Researcher: The target is a transcriptional regulator from Actinomycetes.

Target sequence: MPRNRLAVHKARIERAVGRTRAAHAGEGYAVVRQALAEALEDEGAGRVVPQVVDHLAMQISTGRANDGGQQAP

Starting nanobody: QVQLQESGGGSVQAGGSLRLSCVASGSDISIVFSDWYRQAPGKQRELVAGILFEIWTTYGDFVKGRFTISRDNAKNTVYLQMDSLKPEDTAVYYCAAFVLSPDVPQNLYWGHGTQVTVSS

A model of the two together, with the target as the first chain:
């Protein structure tokens, strides 16, 4: 992947993750994973490999959306 | 090639502290996210902490404020500061990272693990 496209691709992934966290953080893994896959497609984040989608979904599913802050203590 | 190497593991007494490091090596890489997982004998691997875009951190429920994940982009390094350690924290700790680079496939990369042993 050319260097000038890496920043665009990273930004697309970031937006998809942000949307999914806002809507679904802390929900069941299967719900989060499906929502994340859809958000990645909507943002044009191409062909993120399934293992990466799995890990992102697990991270989002174990987090909590906005119920006390953005970071743990 | 992208490689991840964990360090900083070892043996400590309960209540002690350790700082784990995960160094990503490779030319022209960008870390999108990095996680720490752990696996004790006979148990499934579980998420300890994650850091995404330097913005969002996530911790496993069992952490209860005892661990802190951080990163240093200039060194391509992710840290796990572990305080108030308990015998239940005994496990092999693994670093994983999603890395973007012009020269390698977009993928999740894993380190080899570092042992943490906490004695009562």
């Amino acid at each position: 992947m050319p260097r000038n496209r890496l920043a665009v691709h990273k930004a697309r992934i970031e937006r998809a993750v942000g949307r999914t966290r806002a809507a679904h953080a802390g929900e069941g893994y299967a719900v989060v994973r499906q929502a994340l896959a859809e958000a990645l497609e909507d943002e044009g984040a191409g062909r993120v490999v399934p293992q990466v989608v799995d890990h992102l979904a697990m991270q989002i599913s174990t987090g909590r959306a906005n119920d006390g802050g953005q970071q743990a203590p | 090639q992208v490689q991840l190497q964990e360090s900083g593991g070892g043996s400590v007494q309960a209540g002690g502290s350790l700082r784990l490091s995960c160094v990503a090596s490779g030319s022209d890489i960008s870390i999108v996210f990095s996680d720490w997982y752990r696996q004790a004998p006979g148990k499934q691997r579980e998420l300890v902490a994650g850091i995404l875009f330097e913005i969002w951190t996530t911790y496993g429920d069992f952490v209860k404020g005892r661990f802190t994940i951080s990163r240093d982009n200039a060194k391509n390094t992710v840290y796990l500061q572990m305080d108030s350690l308990k015998p239940e924290d005994t496990a092999v700790y693994y670093c994983a990272a999603f890395v973007l680079s012009p020269d390698v496939p977009q993928n999740l990369y894993w380190g080899h693990g570092t042992q943490v042993t906490v004695s009562s």

Modeller: All structures and binding outcomes here are computed, with no affinity measurements behind them.

Researcher: Numbering the nanobody sequentially, the first trial combines Ile51→Leu and Phe53→Arg in CDR2 with Leu108→Glu in CDR3. What happens?

Modeller: The starting design, our parent, has no reliable pose, so its contacts are unknown. Predicted binding is reduced. The variant is not placed reliably either, and no single change can be blamed.

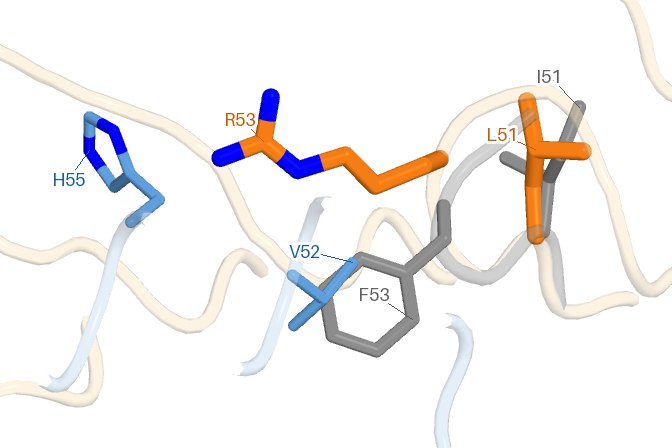
Binder Phe53→Arg and Ile51→Leu near target Val52 and His55, with the old binder overlaid on the new pose (old side chains gray, new orange, target blue). Here and below, any dashes link polar atoms that lie close in one sampled model; only those that persist from model to model count as bonds in the text.

Researcher: What about Leu108→Phe alone?

Modeller: Predicted binding is unchanged. With the pose still uncertain, the ring has no identifiable partner.

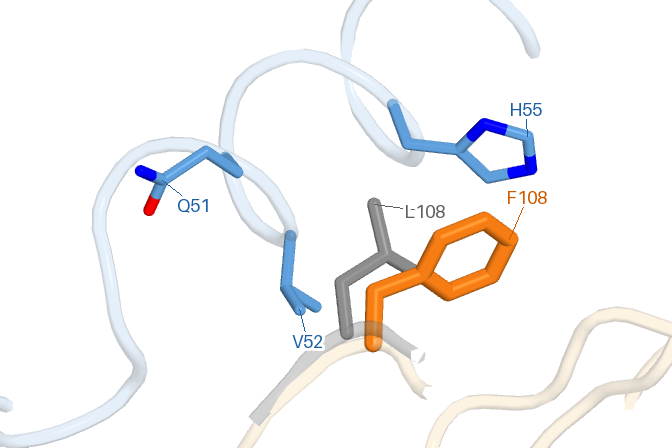
Binder Leu108→Phe with target Gln51, Val52 and His55.

Researcher: And Pro102→Gln, also in CDR3?

Modeller: This leaves predicted binding where it was. The glutamine only grazes target Pro2 and Leu6, probably too lightly to matter.

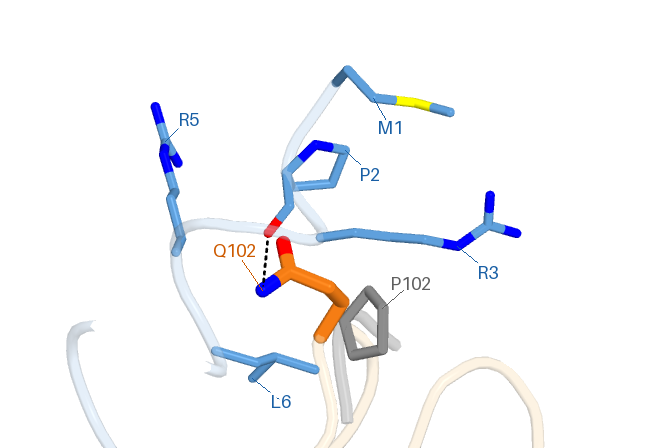
Binder Pro102→Gln with target Pro2, Arg3 and Leu6.

Researcher: Trp56→Asn puts a small polar side chain in CDR2.

Modeller: Predicted binding stays the same, and neither version has a dependable pose to interpret.

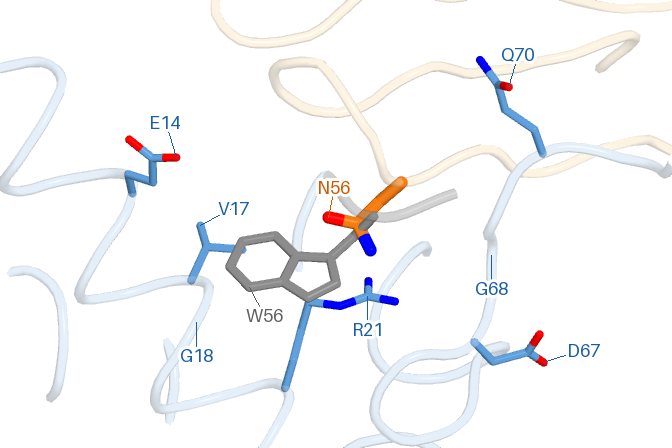
Binder Trp56→Asn with target Glu14, Val17, Gly18 and Arg21.

Researcher: How does Ser30→Trp in CDR1 fare?

Modeller: Again, predicted binding is unchanged. The added bulk does not settle where the nanobody sits.

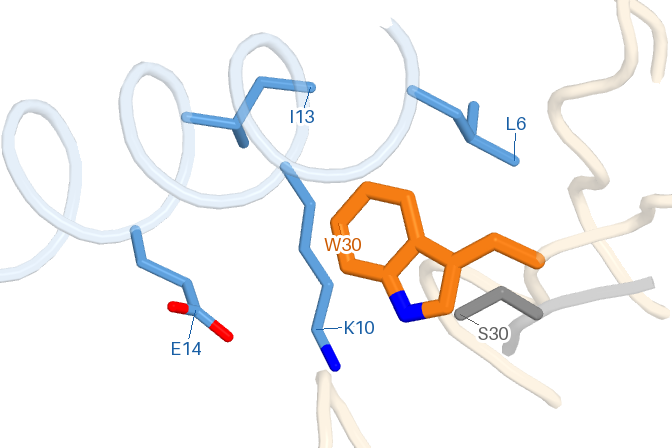
Binder Ser30→Trp with target Leu6, Lys10, Ile13 and Glu14.

Researcher: Next come Phe33→Glu in CDR1, with Phe53→Tyr and Tyr59→Arg in CDR2.

Modeller: Together they reduce predicted binding. Trading aromatic rings for charges may remove useful packing surface, but there is no credible pose to confirm it.

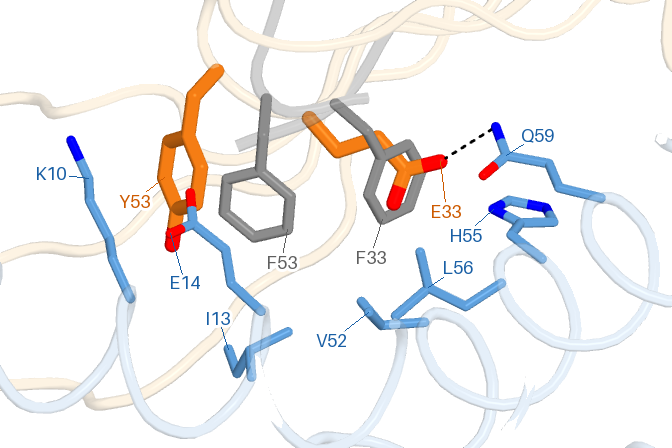
Binder Phe53→Tyr and Phe33→Glu with target Lys10, Glu14, Val52, His55 and Leu56.

Researcher: What of Asp35→Leu in CDR1, plus Leu52→Gly and Thr58→Ile in CDR2?

Modeller: Predicted binding holds level, and the pose remains unresolved. The parent is still the starting design.

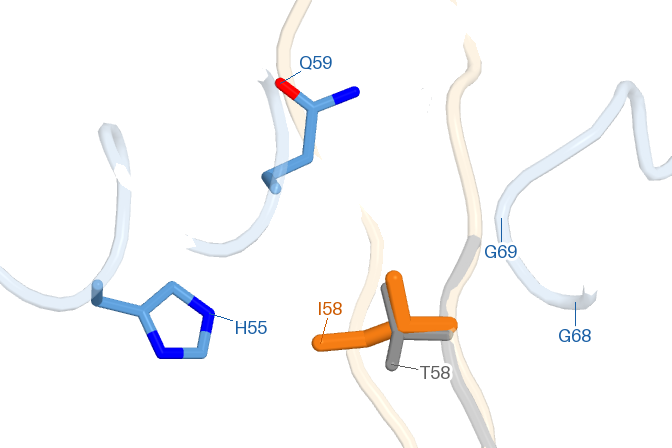
Binder Thr58→Ile near target His55 and Gln59, with the old binder overlaid on the new pose.

Researcher: Suppose the only change is Asp35→Asn.

Modeller: Predicted binding is greatly improved, and this becomes the parent. A confident pose appears, with Asn35 hydrogen bonding to the backbone of target His55 and to Gln59, both helical residues. Asparagine resembles aspartate in shape but is neutral and can donate hydrogen bonds, which probably suits this spot. Leucine cannot make such bonds, though its earlier trial included other changes.

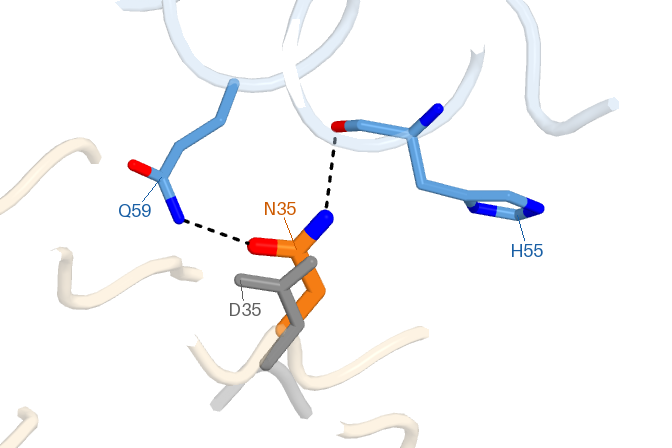
Binder Asp35→Asn with target His55 and Gln59.

Researcher: Binder Ser30 now hydrogen bonds to target Lys10. What does Ser30→Glu do?

Modeller: Predicted binding is unchanged. Glutamate lies against Lys10 and forms a salt bridge, perhaps just replacing one polar contact with another of similar value. Serine stays.

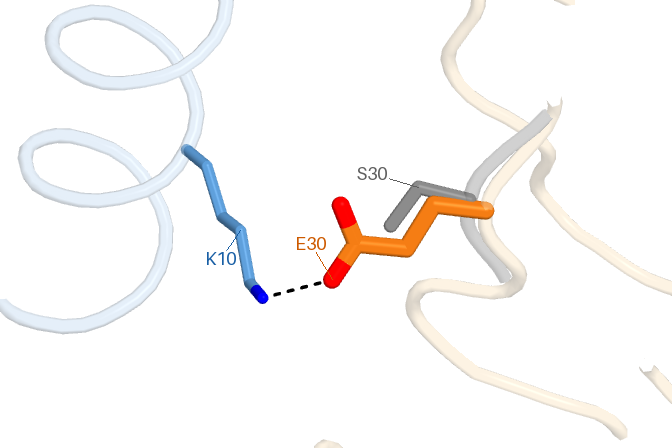
Binder Ser30→Glu with target Lys10.

Researcher: In CDR3, Leu100 rests against target His9 and Lys10. And with Leu100→Val?

Modeller: There is no real shift in predicted binding, so it is not kept. Valine touches Leu6 and Lys10, while binder Val32 gains contact with Lys10 and Ile55 with Glu14. The packing seems merely redistributed.

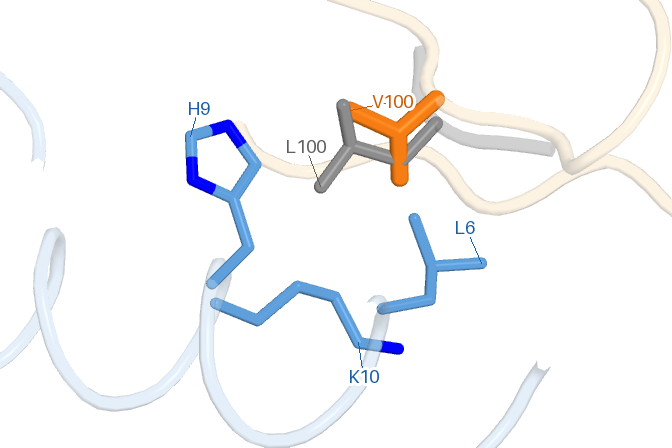
Binder Leu100→Val with target Leu6, His9 and Lys10.

Researcher: Binder Leu108 leans on target His55. What about Leu108→Ile?

Modeller: Predicted binding is about the same, and leucine stays. Isoleucine touches Gln51, Val52 and His55, the backbone of binder Ser34 hydrogen bonds to Gln59, and Ile55 meets Glu14. Extra contacts need not bring a predicted gain.

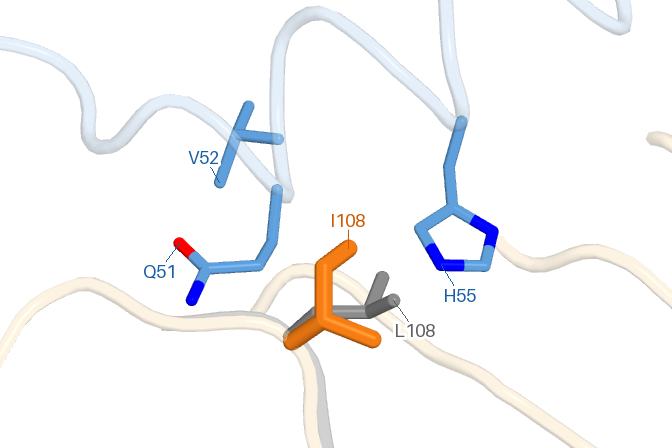
Binder Leu108→Ile with target Gln51, Val52 and His55.

Researcher: And Leu108→Phe on this parent, replacing that same leucine beside His55?

Modeller: Predicted binding is improved, and the change is carried forward. The ring packs against Gln51 and His55. Binder Asn35 adds packing on Gln59 and Ile55 on Glu14, although Phe98 loses target Ile13. A broad, flat ring may cover this helix better than leucine or isoleucine. The same change made no difference earlier, so it seems to need the pose that came with Asn35.

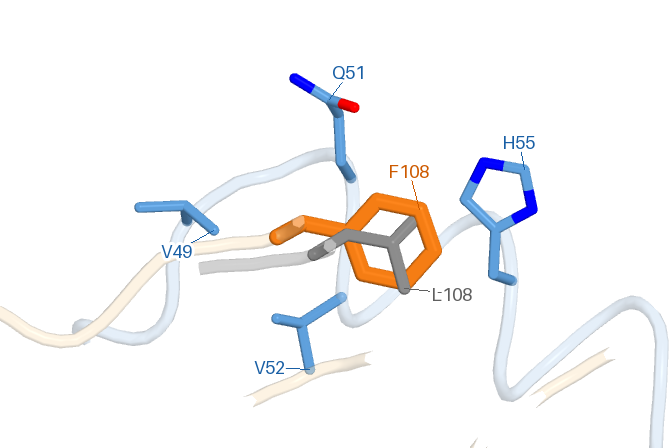
Binder Leu108→Phe with target Gln51, Val52 and His55.

Researcher: Gln106 in CDR3 hydrogen bonds to target His9. Does Gln106→Glu matter?

Modeller: Predicted binding is unchanged. Glutamate has the same reach and keeps the bond, so the charge alone appears to add little. The parent stands.

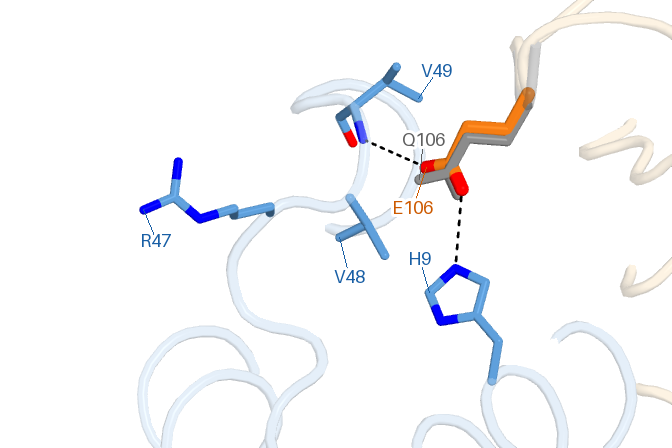
Binder Gln106→Glu with target His9, Arg47 and Val48.

Researcher: Now Ser30→Glu, Leu100→Val and Gln106→Glu together. In the parent, Ser30 bonds to target Lys10, Leu100 touches Leu6, His9 and Lys10, and Gln106 bonds to His9.

Modeller: The combination improves predicted binding, and all three enter the parent. Glu30 packs and forms a salt bridge with Lys10, Val100 touches only Leu6, and Glu106 both bonds to and packs against His9. Binder Val32 also reaches Lys10. The smaller valine may let its neighbours settle around His9 and Lys10. Each change was neutral alone, two of them on an earlier parent, so none can take the credit.

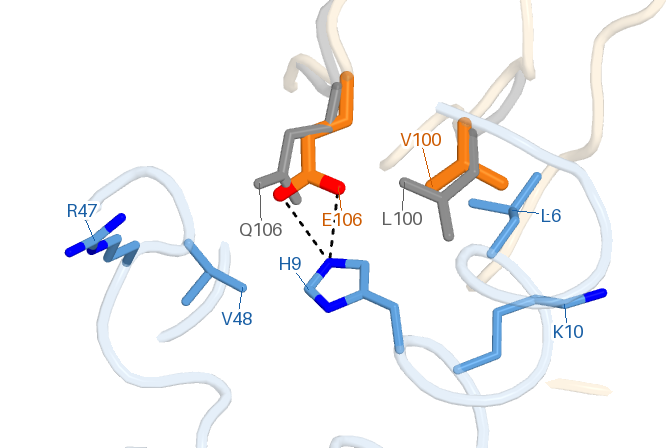
Binder Gln106→Glu and Leu100→Val with target Leu6, His9 and Lys10.

Researcher: Binder Trp56 spreads across target Glu14, Val17, Gly18 and Arg21. What follows from Trp56→Arg?

Modeller: Predicted binding is essentially unaltered. Arginine packs only on Arg21 and brings like charges close, so the contacts don't explain why it is tolerated. Tryptophan is retained.

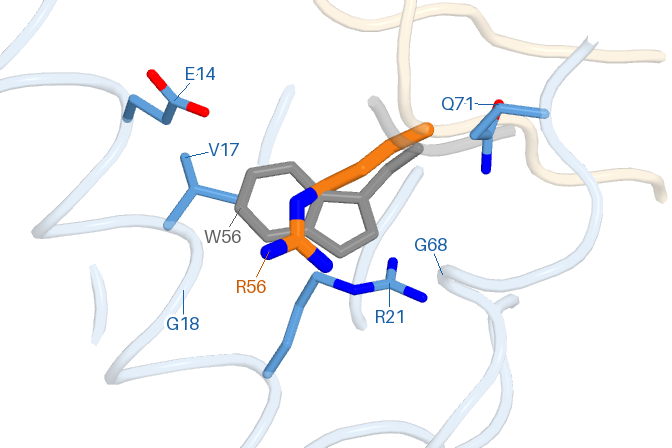
Binder Trp56→Arg with target Glu14, Val17, Gly18 and Arg21.

Researcher: Ser34 in CDR1 just brushes target Gln59. How about Ser34→Arg?

Modeller: Predicted binding is sharply reduced, and the pose becomes unreliable. A long, charged side chain between Phe33 and Asn35 may disturb their placement or the nanobody's own packing.

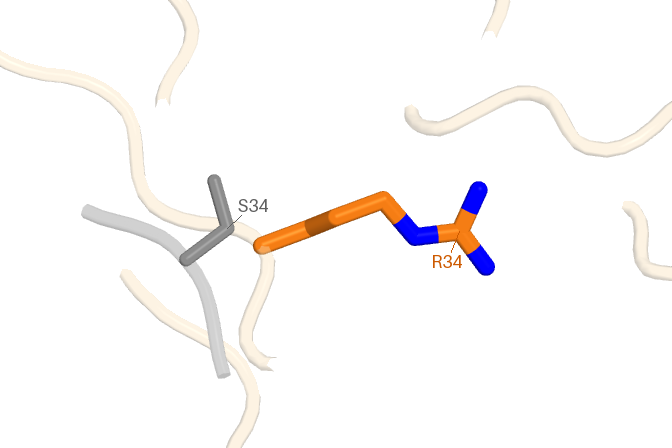
Close-up of binder Ser34→Arg, with no target residue near enough to draw.

Researcher: Binder Glu106 bonds to and rests on target His9. What does Glu106→Asp give?

Modeller: A large reduction in predicted binding. The hydrogen bond survives, but the packing on His9 goes, as does binder Val32's contact with Lys10. Since glutamine was tolerated here and aspartate is one carbon shorter, reach probably matters more than charge.

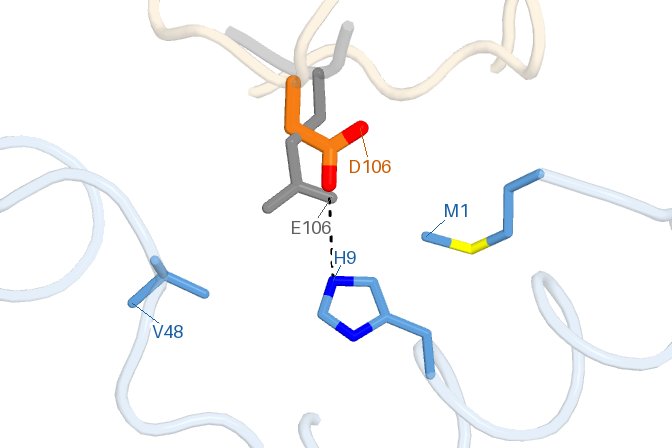
Binder Glu106→Asp with target Met1, His9 and Val48.

Researcher: Binder Pro102 makes a backbone-to-backbone hydrogen bond with target Met1 and packs on Arg3. And Pro102→Val?

Modeller: Predicted binding is unchanged, so proline stays. Valine preserves both interactions, plausibly because a backbone bond asks little of the side chain.

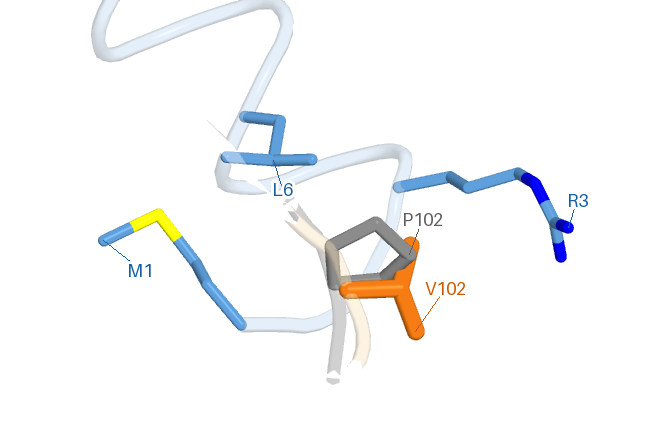
Binder Pro102→Val with target Met1, Arg3 and Leu6.

Researcher: Consider Phe33→Leu, Phe53→Tyr and Phe108→Tyr. Phe33 sits on target Val52, His55 and Leu56, Phe53 on Lys10 and Glu14, and Phe108 on Gln51 and His55.

Modeller: Predicted binding is greatly reduced, with no trustworthy pose left. Leucine may underfill the hydrophobic patch, or the added hydroxyls may lack room, but these effects cannot be separated.

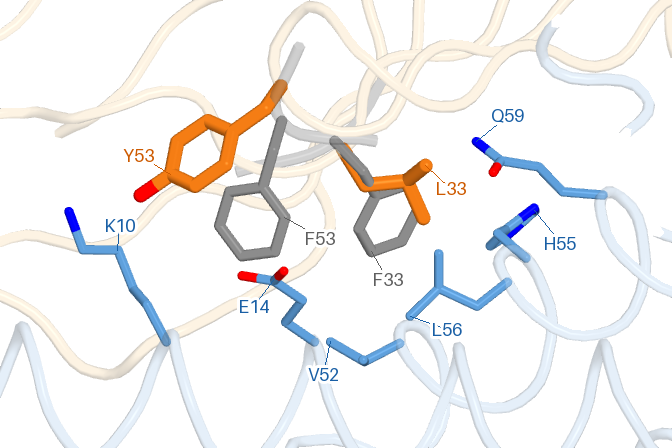
Binder Phe33→Leu and Phe53→Tyr near target Lys10, Glu14, Val52 and Leu56, with the variant overlaid on the parent's pose.

Researcher: Which design is best overall?

Modeller: The one carrying Ser30→Glu, Asp35→Asn, Leu100→Val, Gln106→Glu and Leu108→Phe. Its predicted binding is greatly improved over the start, and its modelled interface is confident.

Final sequence: QVQLQESGGGSVQAGGSLRLSCVASGSDIEIVFSNWYRQAPGKQRELVAGILFEIWTTYGDFVKGRFTISRDNAKNTVYLQMDSLKPEDTAVYYCAAFVVSPDVPENFYWGHGTQVTVSS

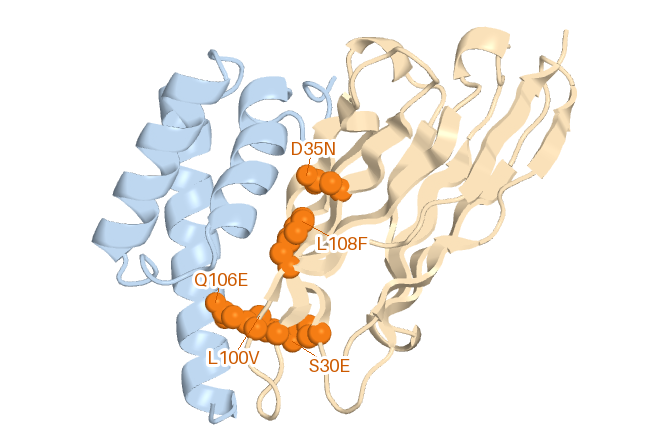
The final complex, with the target pale blue, the binder pale orange and the changed side chains as orange spheres.

Researcher: So what does this target want from a binder?

Modeller: Along the target helix from Gln51 to Thr62, the predictions favor a neutral hydrogen-bonding amide at binder position 35 and phenylalanine at 108. Binder Phe33 and the framework's Tyr37 and Trp110 also surround target His55, while Leu47 and Thr58 meet Thr62.

Around target Leu6, His9 and Lys10, they favor Glu30, a compact Val100 and Glu106 as a set, with binder Asp28 forming a salt bridge to Arg3 nearby. Binder positions 56 and 102 tolerated the substitutions tried.

They argue against aspartate at binder position 35, arginine at 34, shortening the side chain at 106, and replacing the phenylalanines at 33, 53 and 108 together.